# A minibinder against PTS sugar transporter subunit IIA

An arginine on a strand marks this site on PTS sugar transporter subunit IIA from a Rhodanobacteraceae bacterium. Nearby lie a leucine-bearing helix and a loop with exposed backbone groups.

Target sequence: MRLSHLLSFDRIVLAHAASDRDAVLQQLAALLSSRDHPQDALYAALRRRELGSSTALGDGVAIPHTRVEQLDKPLAAFVTTRSGVDFQAPDDVPVDLFFALLVPAHATSEHLAILAEFAECFSDAAVRELCAMRANHNASSTFSAIP

Starting binder, 69 residues: MLEEFKKELDSFLEKLKKAPPSEKQKILEDFENTAISKIEEVVKQGGDSGDYYQFLDEYYLKSIKIIRQ

Predicted starting complex, target first:
């Protein structure tokens, strides 16, 4: 599956100034919000999931995610930050690449497959560097870097 | 029931940590099948499955982190 199929340009923010976890989660919630899924509800859900255990994978990457009622398809947002954010990463490396994911509330196999594909994709240092480099140019270049 | 689910997920993580790389994929598949089956049982009985889904998501990502190391 191509992770880029879950994104649109209006859900990508590059070089965001947020410097703490909750600020990043609010920005992600804002990008993912809609009339049916307000930002405050999404933020609360993302935060609750994150407090259970960190979604940081290491190497400056995290995949904040939560299940959402009355969602038909997975939905993603992508944020890069100007500086690393403490996300309780297993390698103690601050996170500056955030791929957020909303999934339908009762999804199982598809949800887990998306997480596995993301972890595999961003285990490649060349992919991470390309996303970081293209963040200095525009959302279109960064979107193209995501496989 | 939820505490028993968590114990079973902990067991899968420990098994995964100790397993040789050639066995890790099978252990992950066993984890998925067991967890999904339990959640389906809770839903069928009309129970609150939300915390079970949360543990599924948390433990699956922990599994991915172990395999990635």
């Amino acid at each position: 599956m191509r992770l880029s199929h879950l994104l649109s340009f209006d859900r990508i923010v590059l070089a965001h100034a947020a410097s703490d976890r909750d600020a990043v989660l609010q920005q992600l919630a804002a990008l993912l919000s809609s009339r049916d899924h307000p930002q405050d509800a999404l933020y609360a859900a993302l935060r609750r999931r994150e407090l259970g255990s960190s979604t940081a994978l290491g190497d400056g990457v995290a995949i904040p995610h939560t299940r959402v009622e009355q969602l038909d398809k997975p939905l993603a947002a992508f944020v890069t930050t100007r500086s690393g954010v403490d996300f309780q990463a297993p390698d103690d490396v601050p996170v500056d690449l955030f791929f957020a994911l909303l999934v339908p509330a009762h999804a199982t196999s598809e949800h887990l497959a998306i997480l596995a594909e993301f972890a595999e994709c961003f285990s490649d240092a060349a992919v991470r560097e390309l996303c970081a480099m293209r963040a200095n140019h525009n959302a279109s270049s960064t979107f193209s870097a995501i496989p | 029931m939820l505490e028993e689910f968590k114990k079973e997920l902990d067991s899968f993580l420990e098994k995964l940590k100790k397993a040789p790389p050639s066995e890790k994929q099978k252990i992950l598949e066993d984890f998925e099948n067991t967890a999904i089956s339990k959640i389906e049982e809770v839903v069928k009985q009309g129970g609150d499955s939300g915390d079970y889904y949360q543990f599924l998501d948390e433990y699956y990502l922990k599994s991915i982190k172990i395999i990635r190391q």

All structures and binding outcomes here were computed predictions, not measurements. Each step made replacements in the binder and was compared with the current lead, the best design up to that point.

## Around the strand arginine

The first step was Asp57Arg. Binder Asp57 had formed a salt bridge with target Arg67 and a hydrogen bond with His111. The replacement was predicted to destabilize the complex, and no reliable binding arrangement emerged. Reversing the charge probably turned attraction to Arg67 into repulsion.

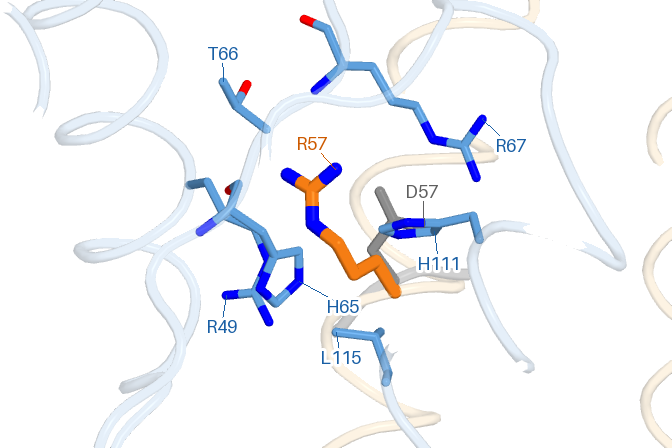
Asp57Arg laid onto the earlier pose near target Arg67 and His111, with the old side chain gray, the new one orange and target residues blue. Each close-up shows one of several predicted models, with close polar atoms joined by dashes; the text counts only contacts that most of the models share.

Ser49Ala changed a residue on binder helix 3 that had no consistent target contact. The modelled interface was essentially unchanged. Alanine likewise found no partner, and serine was retained.

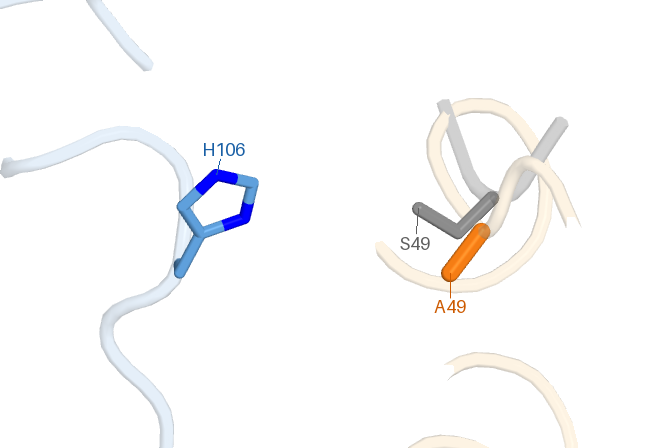
Ser49Ala with target His106.

## Along the target loop

In Glu58Asp + Lys65Gly, binder Glu58 had rested against target Arg49 and Gly52, while Lys65 had hydrogen-bonded to the backbone of Ser54 and Ala56. The modelled interface deteriorated, leaving the binder's placement uncertain. Glycine cannot supply those side-chain bonds and tends to weaken helices, although the shorter acid may also have contributed.

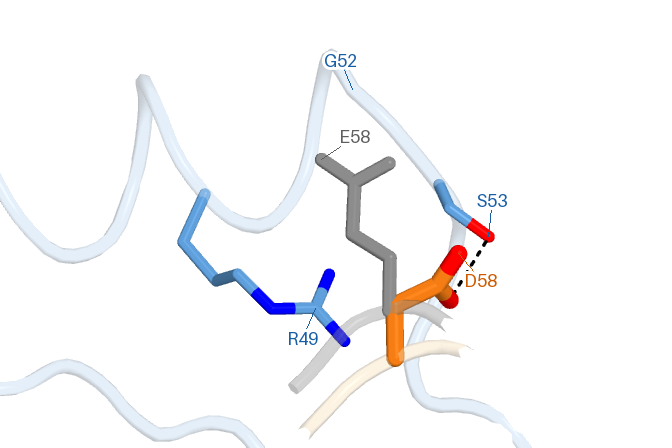
Glu58Asp with target Arg49, Gly52 and Ser53.

Gln54Asn shortened a binder side chain that had only grazed target Arg48 and Gly52. This was predicted to destabilize the complex, and the model did not settle on a pose. Such slight contacts did not explain the loss.

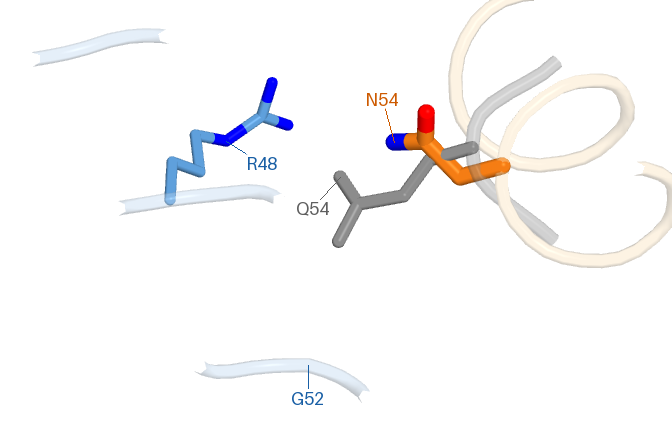
Gln54Asn with target Arg48 and Gly52.

Binder Leu61, which lay against target Thr55 and Leu57, was tested next as Leu61Ile. The modelled interface deteriorated and the docking became unreliable. Since the two side chains are equal in size and similarly nonpolar, shape was the likely cause.

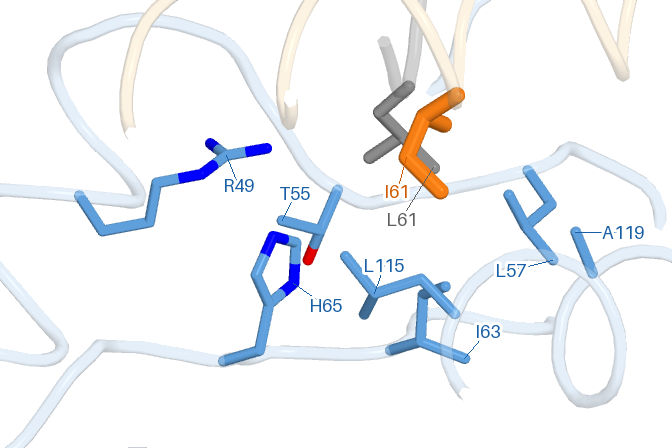
Leu61Ile with target Thr55, Leu57, Ile63 and His65.

## The leucine-bearing helix and its surroundings

Glu32Gln removed a charge from binder helix 2, where the glutamate had contacted target Leu112. Predicted stability stayed about level, so the replacement was not kept. Glutamine touched both Ser109 and Leu112, suggesting that the charge mattered little.

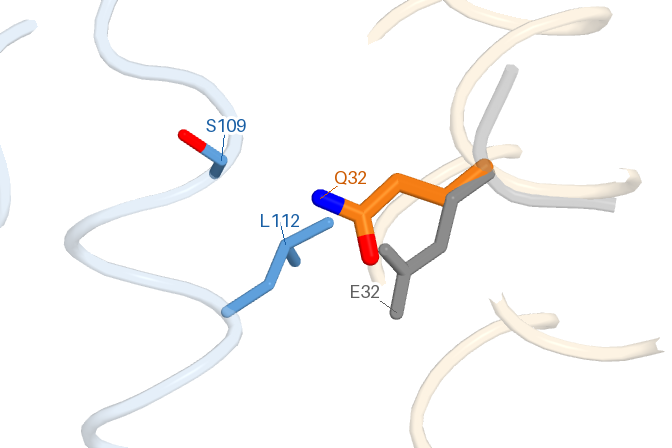
Glu32Gln with target Ser109 and Leu112.

Gln54Thr + Leu56Tyr altered the binder's light contact with target Arg48 and Gly52 together with its leucine resting on Leu112. The pair was predicted to destabilize the complex and gave no dependable pose. Tyrosine may have been too bulky, but its effect could not be separated from threonine's.

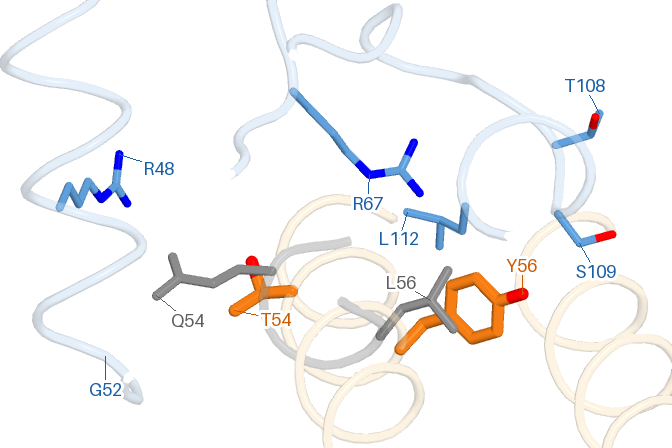
Gln54Thr + Leu56Tyr with target Arg48, Gly52 and Leu112.

The next step combined Tyr53Gln + Gln54Met + Asp57Glu + Leu61Ile. Binder Tyr53 and Asp57 had engaged target Arg67, while Gln54 and Leu61 had faced the loop. Again the modelled interface deteriorated, with no clear placement. Leu61Ile had already been unfavorable alone, so little could be inferred about the other replacements.

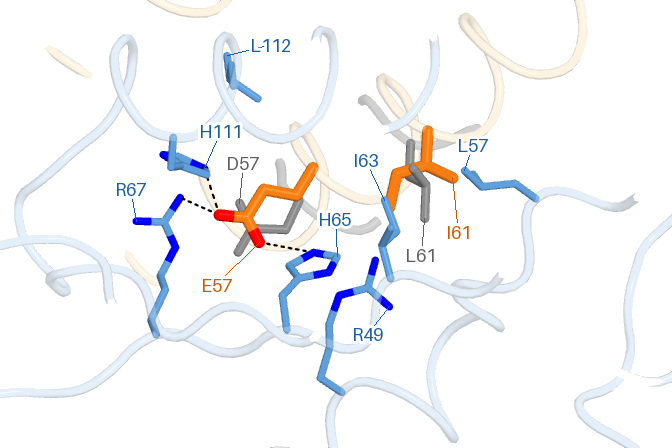
Asp57Glu + Leu61Ile with target Leu57, Ile63, Arg67 and His111.

In Val43Glu + Ile64Leu, binder Val43 on helix 2 had lacked a regular partner, and Ile64 on helix 3 had touched target Ala116. The modelled interface improved, and this variant became the current lead. Glu43 hydrogen-bonded to target His106 and Leu64 reached Leu115 as well as Ala116, although Asp57 lost its packing against His111. Either the added polar bond or the broader nonpolar contact could have accounted for the gain.

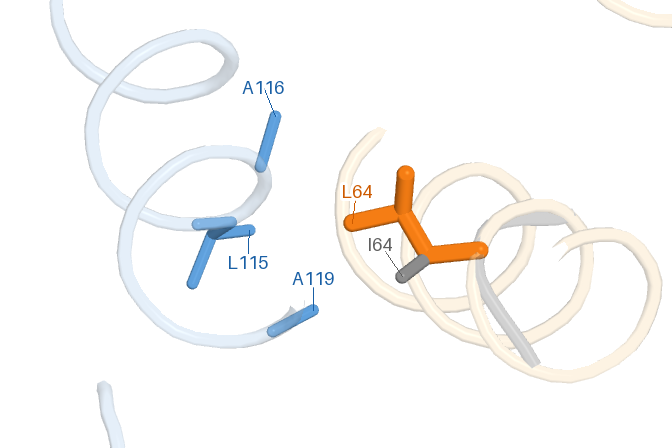
Ile64Leu with target Leu115, Ala116 and Ala119.

## Both flanks of the central strands

Glu32Met + Gln54Asn + Glu58Gln + Leu61Ala replaced binder residues that had touched, respectively, target Leu112, Arg48 (faintly), Arg49 and Gly52, and a patch formed by Thr55, Leu57 and Ile63. The set was predicted to destabilize the complex severely, and no trustworthy pose remained. Alanine may have left the patch uncovered, and Gln54Asn had been unfavorable by itself.

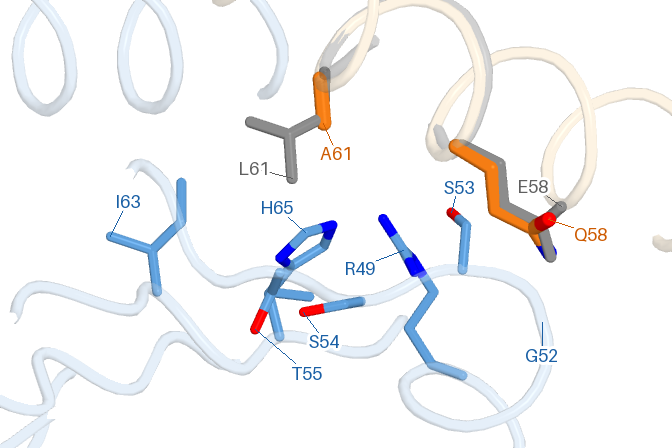
Leu61Ala + Glu58Gln laid onto the earlier pose near target Arg49, Gly52, Thr55 and Ile63.

Tyr53Lys replaced a binder ring that had lain against target Arg67 and His106. The modelled interface improved greatly, and lysine was carried forward. It stayed against Arg67 despite their like charges and hydrogen-bonded to the backbone of Ala105. Binder Ile36 gained contact with target Ser109, Ile39 with Thr108 and Asp57 with His111, while the Glu43 bond to His106 disappeared. The flexible lysine probably reached a backbone carbonyl while letting helix 2 settle closer.

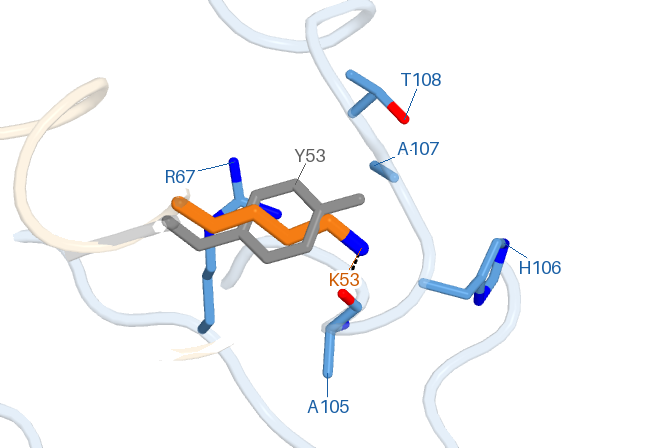
Tyr53Lys with target Arg67, Ala105, His106 and Thr108.

## The length of binder helix 3

Leu56Glu + Glu58Asp + Tyr60Ile + Lys65Tyr ran along the binding face. Binder Leu56 and Tyr60 had covered target Leu112, with Tyr60 also reaching Leu115; Glu58 had met Arg49, and Lys65 had bonded to the loop backbone. A large destabilization was predicted, and the binder could not be placed with certainty. Plausible causes included a charge against Leu112 and the loss of lysine's hydrogen bonds.

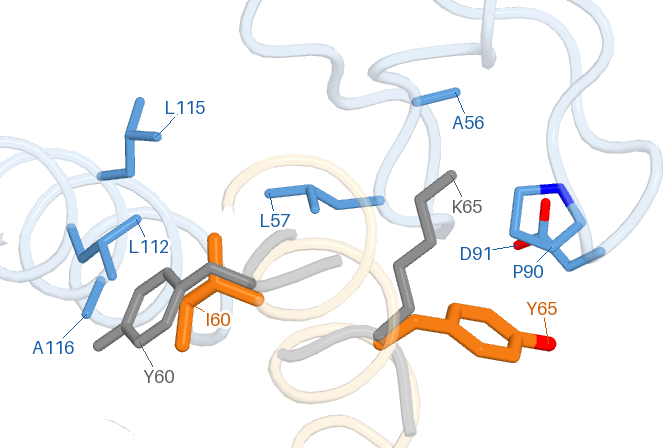
Lys65Tyr + Tyr60Ile with target Ala56, Leu57, Leu112 and Leu115.

Leu56Phe + Tyr59Lys + Leu64Val + Arg68Lys followed. Binder Leu56 had touched target Leu112, Tyr59 had no steady partner, and Leu64 had covered Leu115, Ala116 and Ala119. Arg68 had paired with Asp59 and bonded to the backbone of Leu57, Ala119 and Phe122. The modelled interface deteriorated sharply. Phe56 still met Leu112, Lys59 remained unengaged and Glu58 gained loop contacts, but Val64 only brushed Ala119 and Lys68 kept just the salt bridge. Thinner packing and the loss of arginine's multiple hydrogen bonds were the likely costs.

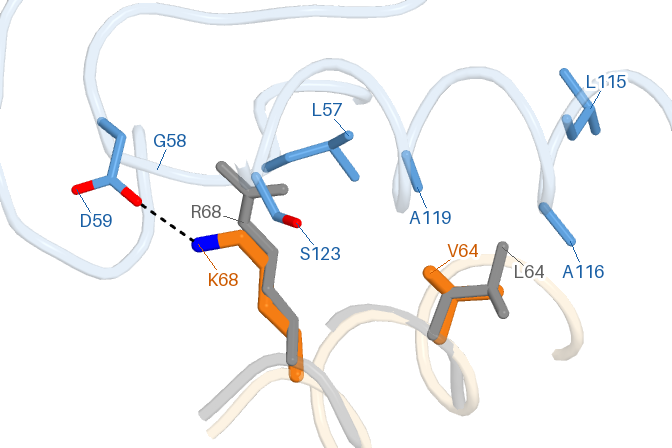
Arg68Lys + Leu64Val with target Leu57, Asp59, Ala116 and Ala119.

In Glu32Lys + Glu58Ile + Leu61Val + Lys62Glu, binder Glu32 and Lys62 had made marginal contact with target Leu112 and Ser53, respectively. Glu58 had leaned on Arg49, and Leu61 on Thr55, Leu57 and Ile63. The combination was predicted to stabilize the complex and became the current lead. Glu62 hydrogen-bonded to Ser53, Ile58 stayed against Arg49, and Lys65 reached Pro90. Lys32 remained peripheral, Val61 touched its surroundings lightly, and Tyr60 and Leu64 lost some contact with the target helix. A better fit along the loop may have outweighed those losses, but no single replacement could be credited.

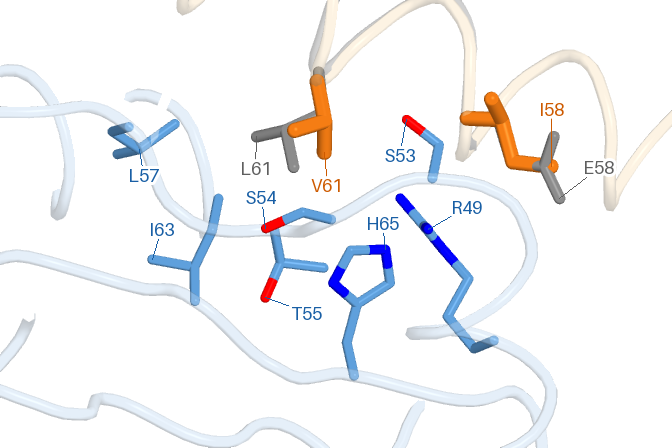
Leu61Val + Glu58Ile with target Arg49, Ser53, Thr55, Leu57 and Ile63.

Lys53Ala + Leu56Phe + Ile58Glu + Gln69Glu changed the binder lysine that had contacted target Arg67 and Ala105, along with residues touching Leu112, Arg49 and, weakly, Pro90. The modelled interface deteriorated markedly. Ala53 lacked the backbone bond and Glu69 found no partner, though Phe56 and Glu58 kept their neighbors. The binder shifted: Lys32 gained a salt bridge with target Glu120, but Ile36 and Ile39 left Thr108, and Asp57 lost its hydrogen bond to His111. Removing the lysine or enlarging position 56 may have unseated it.

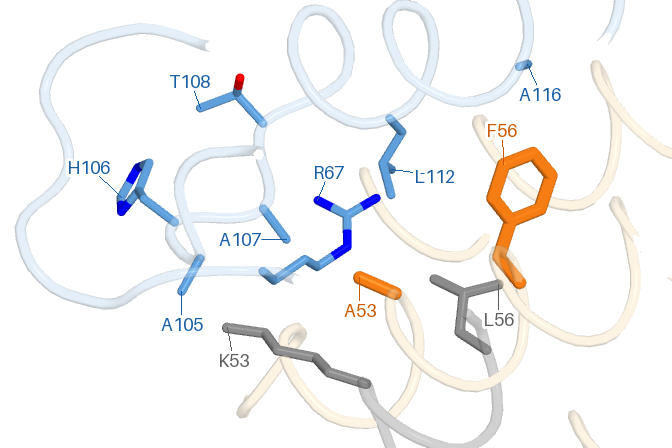
Lys53Ala + Leu56Phe with target Arg67, Ala105, Thr108 and Leu112.

Gln54Asp + Ser63Ala involved binder residues with no persistent target contact in the current lead. The modelled interface held roughly steady, and neither replacement was adopted. Asp54 only skimmed target Arg67, Ala63 touched nothing consistently, and Arg68 gained a bond to the Leu57 backbone, apparently to little effect.

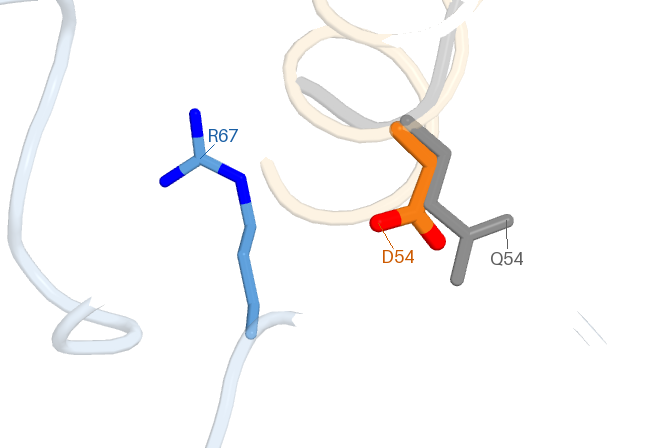
Gln54Asp with target Arg67.

## The complete interface

The best design carried Glu32Lys + Val43Glu + Tyr53Lys + Glu58Ile + Leu61Val + Lys62Glu + Ile64Leu. Its interface was modelled with confidence and was predicted to be far more stable than the starting one.

Final binder: MLEEFKKELDSFLEKLKKAPPSEKQKILEDFKNTAISKIEEVEKQGGDSGDYKQFLDIYYVESLKIIRQ

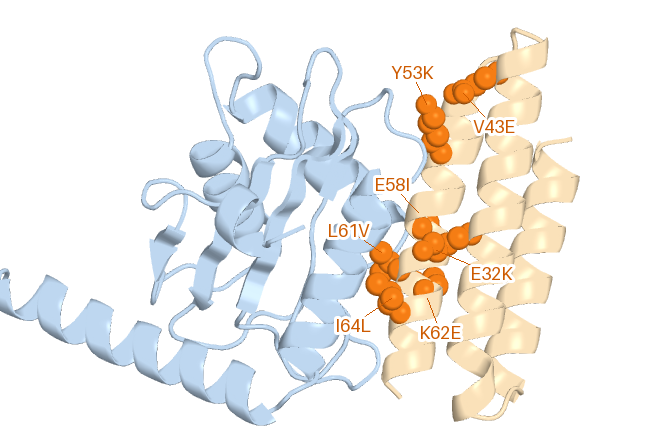
The final complex, with the target pale blue, the binder pale orange and side chains that differ from the start as orange spheres.

The predictions favored a helix with polar anchors around a nonpolar middle. Binder Asp57 supplied the acid for target Arg67, and Lys53, the only replacement that helped when tested alone, reached the Ala105 backbone. Further along, Lys65 and Glu62 bonded to the target loop, while Arg68 combined backbone bonds with a salt bridge to Asp59. Binder Leu56, Tyr60 and Leu64 covered target Leu112 and Ala116, Ile58 met Arg49, and Ile36 and Ile39 lay against Thr108.

The predictions argued against arginine at binder position 57, asparagine at 54 and isoleucine at 61, although valine at 61 was accommodated in combination. Less directly, because other replacements accompanied them, they disfavored aromatic or acidic residues at 56, valine at 64, and giving up Lys53, Lys65 or Arg68.